# Substitutions in a minibinder against a virion structural protein

The starting design is a 92-residue minibinder that lies against its target, a virion structural protein, mainly through its first and eighth strands.

Target sequence: MANVFKLATKANVGVTTVGIYTAPLATTTTIIGITLANISGSGINVAVGITRATADDVSILKNVPIPQGSSLEFMNGNKLVLEATDTLTATSDVSASLDVSVTLLEMT

Starting binder sequence: SPMNLKIETQDFVLWLDQLEDGSLRLRAAFEEDREEEAEASAEPGENYVSVRIEEGDEVLRVSAERKDGILRIEAEWRGDDEEGFLRMIIPQ

A model of the two together, with the target as the first chain:
């Protein structure tokens, strides 16, 4: 069995919801921390969630304002767990406005 | 300048208002419609405000601090086998 720390990133997230990270087959992933940086010239509103094949989607951050020049860090040490094929997603209300970084642990 | 923020997670919600005179109002709750809220305020010359809520085994602590041109909002929560931290950095 292996435990691997990884960083997943997605730059320039905008109004189309994108997948940041999808847990591989035969893998359980703990999301350790999420960093959201507003790279635009305006305030933005951000959502972060999990899409799942076997259950309803889940919101982690619903509609969170991030002012210009600002960033948000969110850490959850042991309760944000992705099963295989679950996808962590992000969306902003402004095109090309959000950089996302995710620190995670994969357990196989 | 004036600012109204609401940060909502699956475990808690917080509100920070920065008023026109520079005062801060900080509120927090384990969920938006729950009657148990905590609120505190800072005057324009004060640079720190915090609130703390406990419910059963759950503890939520939220603070806002002004220092070196930065407004830093932090939340720390702990409960049944769960803990977490949130920080927002806002240049002023």
């Amino acid at each position: 069995m292996a435990n691997v720390f990884k960083l997943a990133t997605k730059a320039n997230v905008g109004v189309t919801t994108v997948g940041i990270y999808t847990a591989p087959l035969a893998t359980t992933t703990t999301i350790i921390g999420i960093t959201l940086a507003n790279i635009s010239g305006s305030g933005i509103n951000v959502a972060v969630g999990i899409t799942r094949a076997t259950a309803d989607d889940v919101s982690i951050l619903k509609n969170v304002p991030i002012p210009q020049g600002s960033s948000l860090e969110f850490m959850n040490g042991n309760k944000l767990v992705l099963e295989a094929t679950d996808t962590l997603t992000a969306t902003s209300d402004v095109s090309a406005s959000l950089d996302v970084s995710v620190t995670l642990l994969e357990m196989t | 300048s004036p600012m109204n923020l609401k940060i909502e997670t699956q475990d808690f919600v917080l509100w920070l208002d920065q008023l026109e005179d520079g005062s801060l109002r900080l509120r927090a709750a384990f969920e938006e419609d729950r009657e148990e809220e905590a609120e505190a305020s800072a005057e324009p010359g004060e640079n720190y405000v915090s609130v703390r809520i406990e419910e059963g085994d759950e503890v939520l602590r939220v603070s806002a601090e002004r220092k070196d041109g930065i407004l830093r909002i932090e939340a720390e929560w702990r409960g049944d086998d769960e803990e977490g931290f949130l920080r927002m950095i806002i240049p002023q």

On the eighth strand, binder Glu83, Phe85, Arg87 and Ile89 pair backbones with target Gly77, Met75, Glu73 and Ser71. Binder Leu86 and Met88 cover a hydrophobic patch formed by target Ile66, Leu72 and Phe74. From the first strand, binder Leu5, Ile7 and Thr9 reach the target between Leu61 and Pro67.

All structures and effects on binding described here come from computation, not experiment. Each mutant is compared with the parent sequence, the best design up to that point.

## Gln10Leu and Met88Asp

What would you expect Gln10Leu with Met88Asp to do to binding? A large decline is predicted.

In the parent, binder loop residue Gln10 only grazes the target, while Met88 rests against target Ile66 and Leu72. The mutant cannot be placed reliably. Burying a charge in that greasy patch is a plausible cause, though the substitutions are not separated.

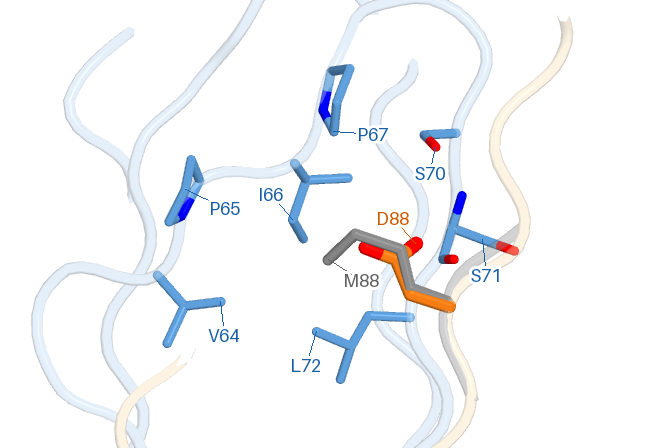
Binder Met88Asp is shown near target Ile66 and Leu72, with the old side chain gray, the new one orange and target residues blue. In every panel, a dashed line is a polar contact in that particular model; the text follows the consensus of the predictions, so the two can differ.

## Thr9Ser and Ile90Leu

Do Thr9Ser and Ile90Leu improve, impair or maintain binding? They are predicted to impair it severely.

Binder Thr9 contacts target Leu61 and Phe74, and binder Ile90 meets target Pro67. Serine lacks a methyl group and leucine shifts a branch, yet no dependable complex emerges. Either or both may spoil a close fit.

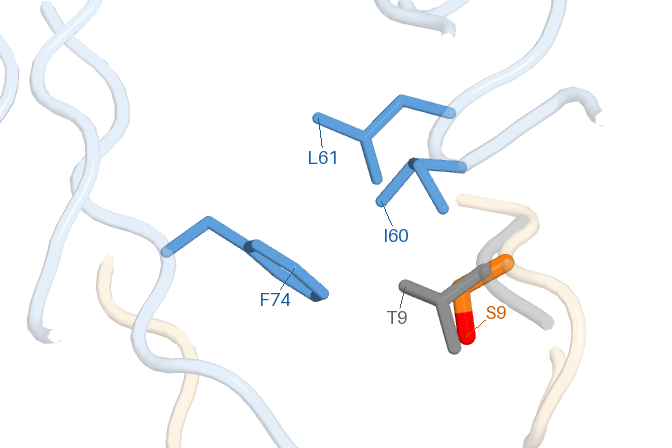
Binder Thr9Ser is shown with target Ile60, Leu61 and Phe74.

## Ile7Ala and Ile90Met

Is binding impaired by Ile7Ala with Ile90Met? Yes, predicted binding falls sharply.

The binder's isoleucines lie against target Val64 and Pro67, respectively, and the mutant's placement is uncertain. Alanine removes hydrophobic surface and methionine adds flexibility, so either could be responsible.

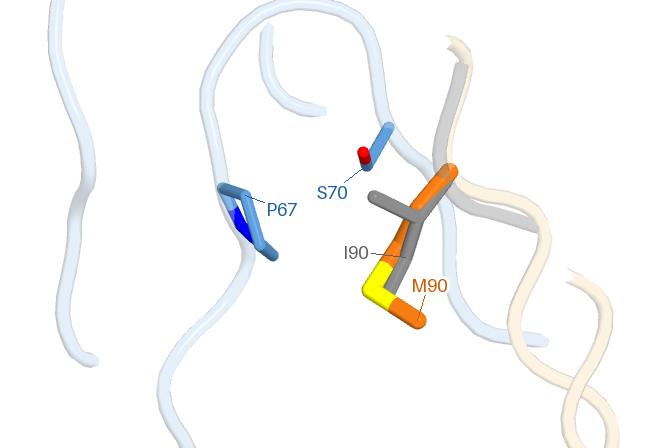
Binder Ile90Met is shown with target Pro67 and Ser70.

## Asp81His and Met88Ile

What would you anticipate from Asp81His with Met88Ile? Modelled binding drops steeply.

Binder Asp81, in a loop, makes a backbone hydrogen bond to target Asn78. The mutant yields no trustworthy arrangement to inspect. Isoleucine branches near the backbone and may fit target Ile66 and Leu72 less well than methionine, but the histidine could also contribute.

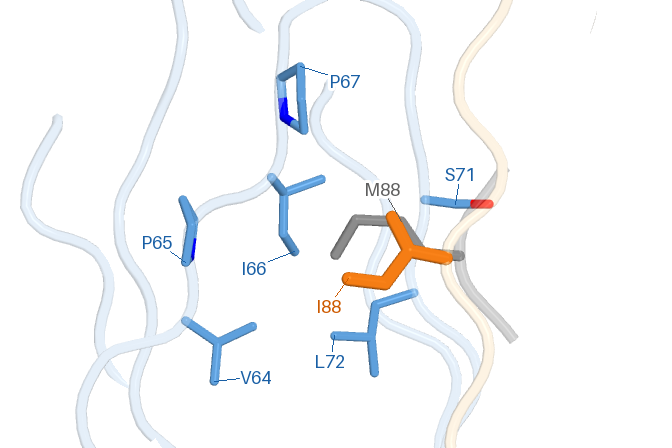
Binder Met88Ile is shown near target Ile66 and Leu72.

## Met3Arg

Does Met3Arg strengthen, weaken or maintain binding? It is expected to maintain it.

Binder Met3, on the first strand, only brushes target Pro67, and arginine finds no lasting contact. The position seems peripheral, and the parent sequence is kept.

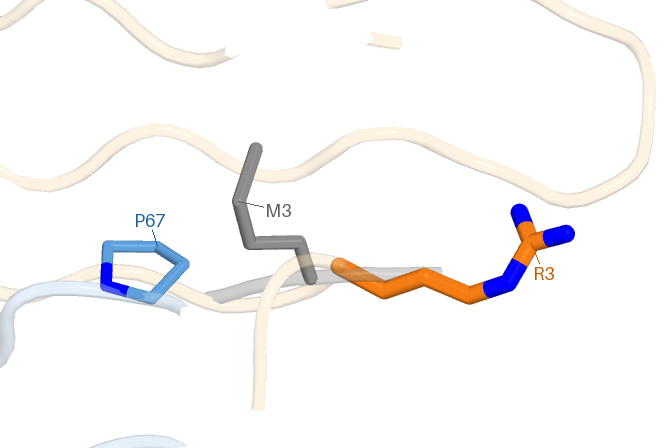
Binder Met3Arg is shown with target Pro67.

## Glu82Met and Met88Val

Do Glu82Met and Met88Val harm binding? Yes, it is predicted to weaken.

Binder residue 82 still leans on target Lys79. Binder Val88 retains target Leu72 but loses Ile66, probably because it is too short, and binder Asp81 loses its bond to target Asn78. Neither substitution can be blamed alone.

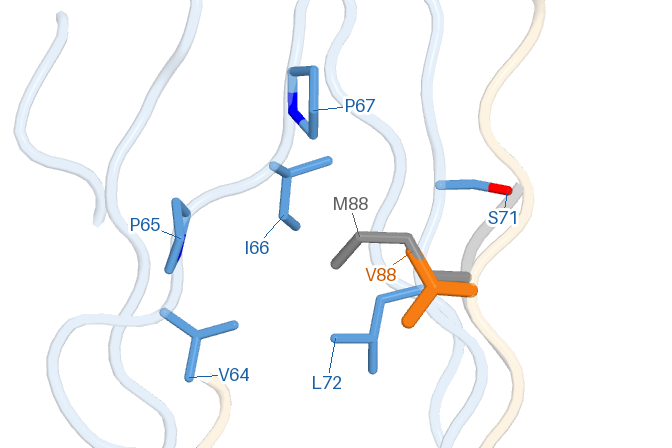
Binder Met88Val is shown near target Ile66 and Leu72.

## Ile7Gln and Glu8Asp

If you tried Ile7Gln with Glu8Asp, what would follow? Computed binding becomes much worse.

Binder Ile7 sits against target Val64, while binder Glu8 only skims the target around Lys62. No reliable binding geometry remains. A polar glutamine facing valine is a reasonable suspect, although the shorter acid may matter too.

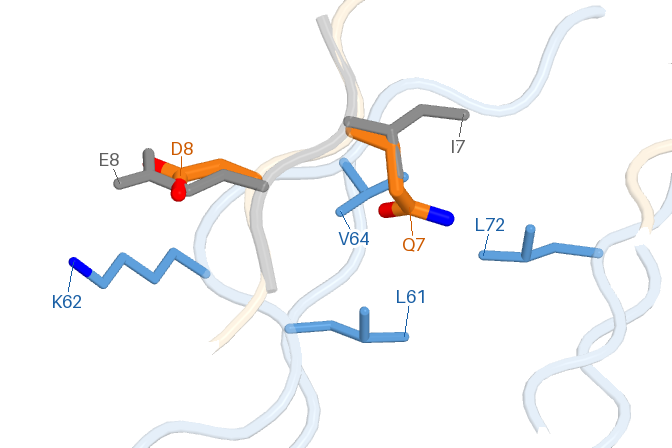
The Ile7Gln and Glu8Asp mutant is laid onto the parent's pose beside target Leu61, Lys62, Val64 and Leu72.

## Asp11Lys

Would Asp11Lys help, hurt or preserve binding? The prediction is essentially unchanged.

Binder loop residue Asp11 scarcely reaches target Asn76, and lysine has no steady partner. Binder Gln10 gains a hydrogen bond to the backbone of target Ser59, while binder Asp81 loses its bond to target Asn78. The sign of the charge seems unimportant here, and the parent sequence stays.

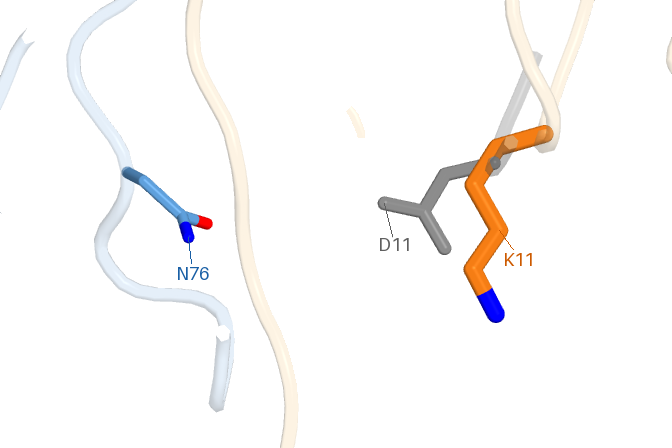
Binder Asp11Lys is shown with target Asn76.

## Met88His

Does binding suffer with Met88His? Yes, the predicted loss is large.

Binder His88 still contacts target Ile66 and Leu72 and adds hydrogen bonds to the backbones of target Pro65 and Ser71. However, binder Leu5 loses target Pro67, and binder Asp81 loses its bond to target Asn78. The new bonds apparently cannot compensate for a rigid, polar ring in a hydrophobic site.

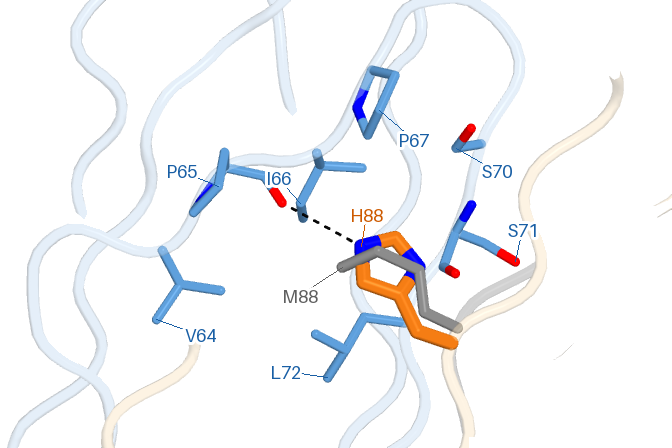
Binder Met88His is shown near target Pro65, Ile66, Ser71 and Leu72.

## Leu5Trp and Asp11Tyr

What outcome would you expect from Leu5Trp with Asp11Tyr? Predicted binding declines.

Binder Trp5 keeps target Pro67 but gives up Pro65. Binder Tyr11, unlike aspartate, reaches target Phe74 and hydrogen bonds to target Asn76. A poor fit at position 5 may outweigh those gains, but the pair cannot establish that.

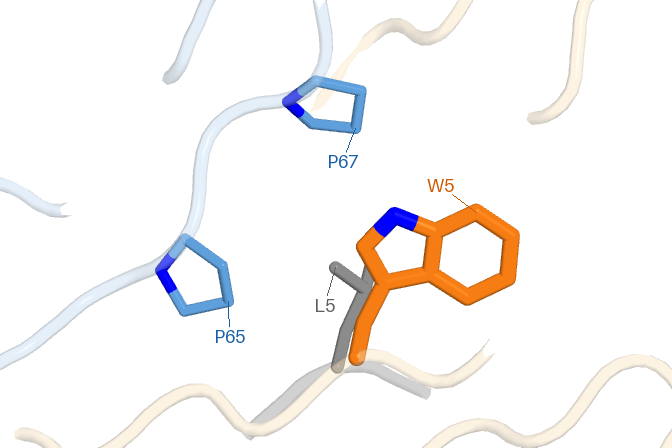
Binder Leu5Trp is shown with target Pro65 and Pro67.

## Met88Phe and Ile89Phe

Do Met88Phe and Ile89Phe improve, impair or maintain binding? They are expected to impair it greatly.

In the parent, binder Met88 covers target Ile66 and Leu72, and binder Ile89 makes backbone hydrogen bonds with target Ser70 and Ser71. The mutant has no convincing docked position. One or both bulky rings may crowd the paired strands.

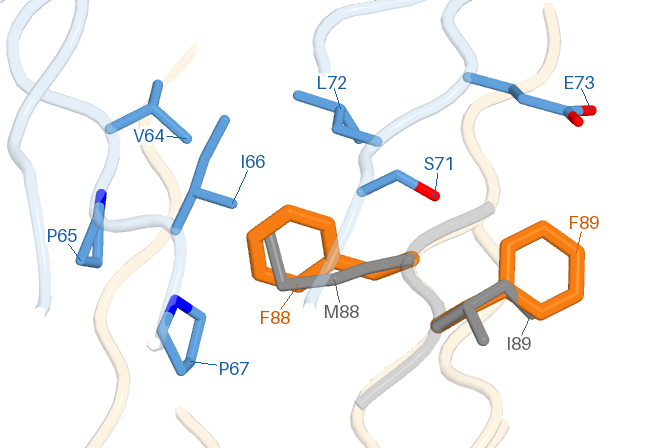
Binder Met88Phe and Ile89Phe are shown near target Ile66, Ser71, Leu72 and Glu73.

## Ile89Thr

Is binding impaired by Ile89Thr? Not at all; it is predicted to improve.

Binder Thr89 keeps the backbone pairing with target Ser71, though the bond to target Ser70 is absent in this model. These contacts do not explain the gain. Threonine retains strand-friendly branching and may better suit the polar surroundings. This mutant becomes the parent sequence.

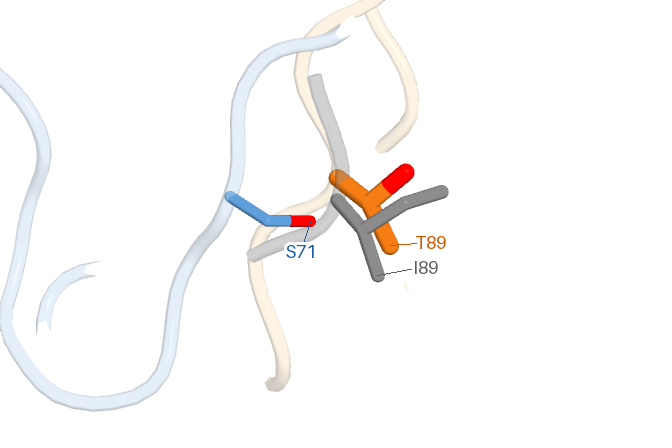
Binder Ile89Thr is shown with target Ser71.

## Gln10Met and Asp11Trp

What would you anticipate from Gln10Met with Asp11Trp? Modelled binding improves.

Both binder loop residues make only glancing contact in the parent. Now Met10 lies against target Ile60 and pairs with its backbone, while binder Trp11 nestles against target Ile60, Phe74 and Leu80. Binder Phe85 loses its packing against target Met75.

Covering more hydrophobic surface probably outweighs that loss, although the credit belongs to the pair. Both substitutions join Thr89 in the parent sequence.

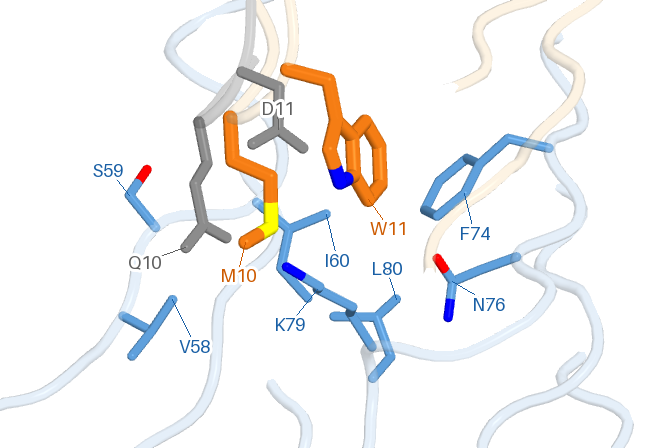
Binder Gln10Met and Asp11Trp are shown near target Ile60, Phe74 and Leu80.

## Asp81Glu

Does Asp81Glu raise, lower or maintain affinity? Predicted affinity stays about level.

The longer binder residue forms a salt bridge with target Lys79 in place of the backbone hydrogen bond to target Asn78. The exchange appears even, and the substitution is not carried forward.

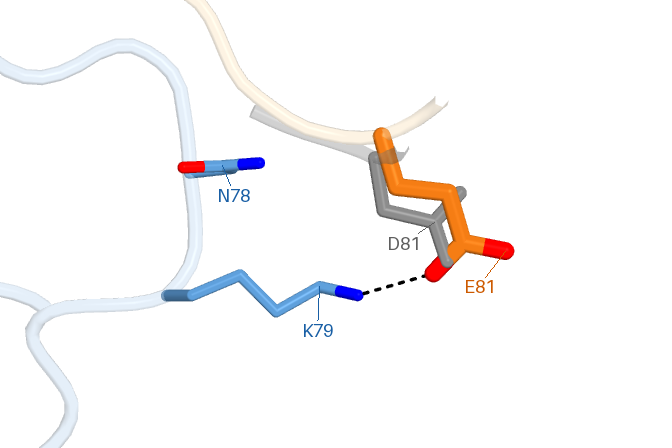
Binder Asp81Glu is shown with target Asn78 and Lys79.

## Thr89Phe

Is binding weakened by Thr89Phe? Yes, according to the prediction.

In the current parent, binder Thr89 makes backbone hydrogen bonds with target Ser70 and Ser71. Phenylalanine keeps these and settles against target Glu73, while binder Trp11 gains contact with target Asn76. However, binder Arg87 stops packing against target Glu73, and binder Glu82 loses a salt bridge with target Lys79. The ring may displace a better partner for the acid, and Thr89 stays.

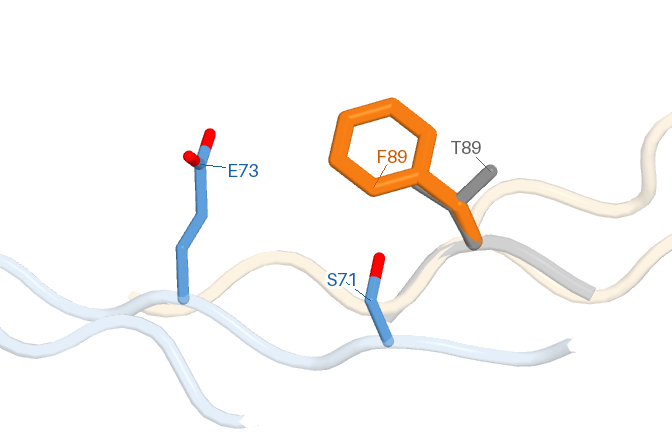
Binder Thr89Phe is shown with target Ser71 and Glu73.

## Met88Asn

If you tried Met88Asn, how would binding fare? A large decline is predicted.

Binder Asn88 loses target Ile66 and only grazes Leu72 and its neighbours. Binder Ile7 now reaches target Leu72, while binder Arg87 loses its packing against target Glu73. Asparagine seems too short and polar to replace methionine.

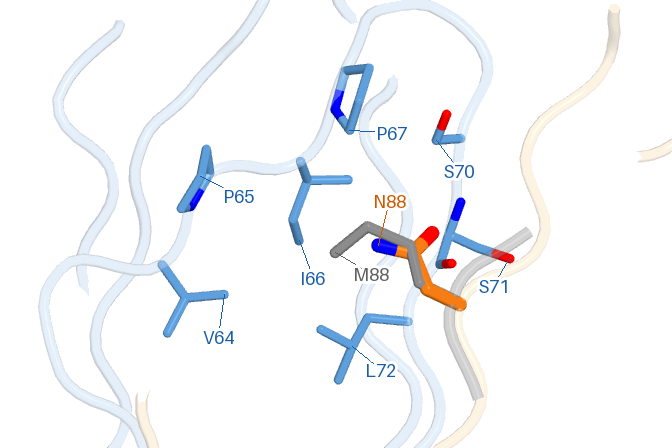
Binder Met88Asn is shown near target Ile66, Ser71 and Leu72.

## The resulting design and what the target wants

The best design carries Gln10Met, Asp11Trp and Ile89Thr. It is predicted to bind far better than the starting design, with a confidently modelled interface.

Final binder sequence: SPMNLKIETMWFVLWLDQLEDGSLRLRAAFEEDREEEAEASAEPGENYVSVRIEEGDEVLRVSAERKDGILRIEAEWRGDDEEGFLRMTIPQ

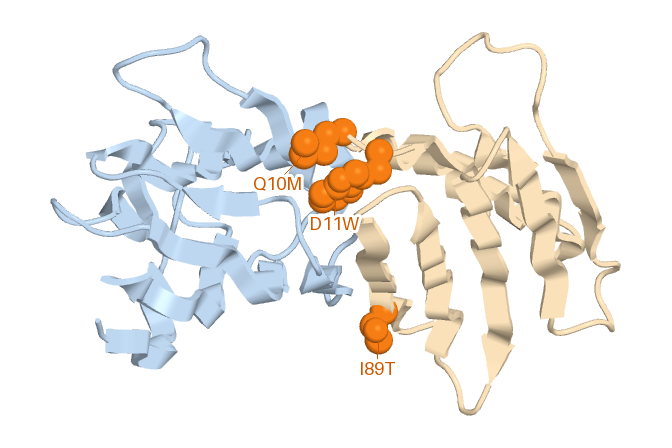
The whole final complex shows the target in pale blue, the binder in pale orange, and the Gln10Met, Asp11Trp and Ile89Thr side chains as orange spheres.

The predictions favor a binder whose residues 83, 85, 87 and 89 pair backbones with the target, with Leu86 and Met88 covering the adjacent hydrophobic patch. Position 88 appears to need a long, flexible, nonpolar side chain: every mutant replacing methionine fares worse, though only histidine and asparagine are tested alone. Small, polar threonine is preferred at 89, and binder Glu82 and Arg87 complement the charges of target Lys79 and Glu73.

They also favor binder Met10 and Trp11 together over target Ile60, Phe74 and Leu80, with binder Glu8 and Met10 pairing backbones with target Lys62 and Ile60. Binder Leu5, Ile7, Thr9 and Ile90 seem worth keeping, although that evidence comes from paired substitutions. The predictions argue against polar residues at binder position 88 and phenylalanine at 89, and suggest little benefit from swapping in charged residues at the rim.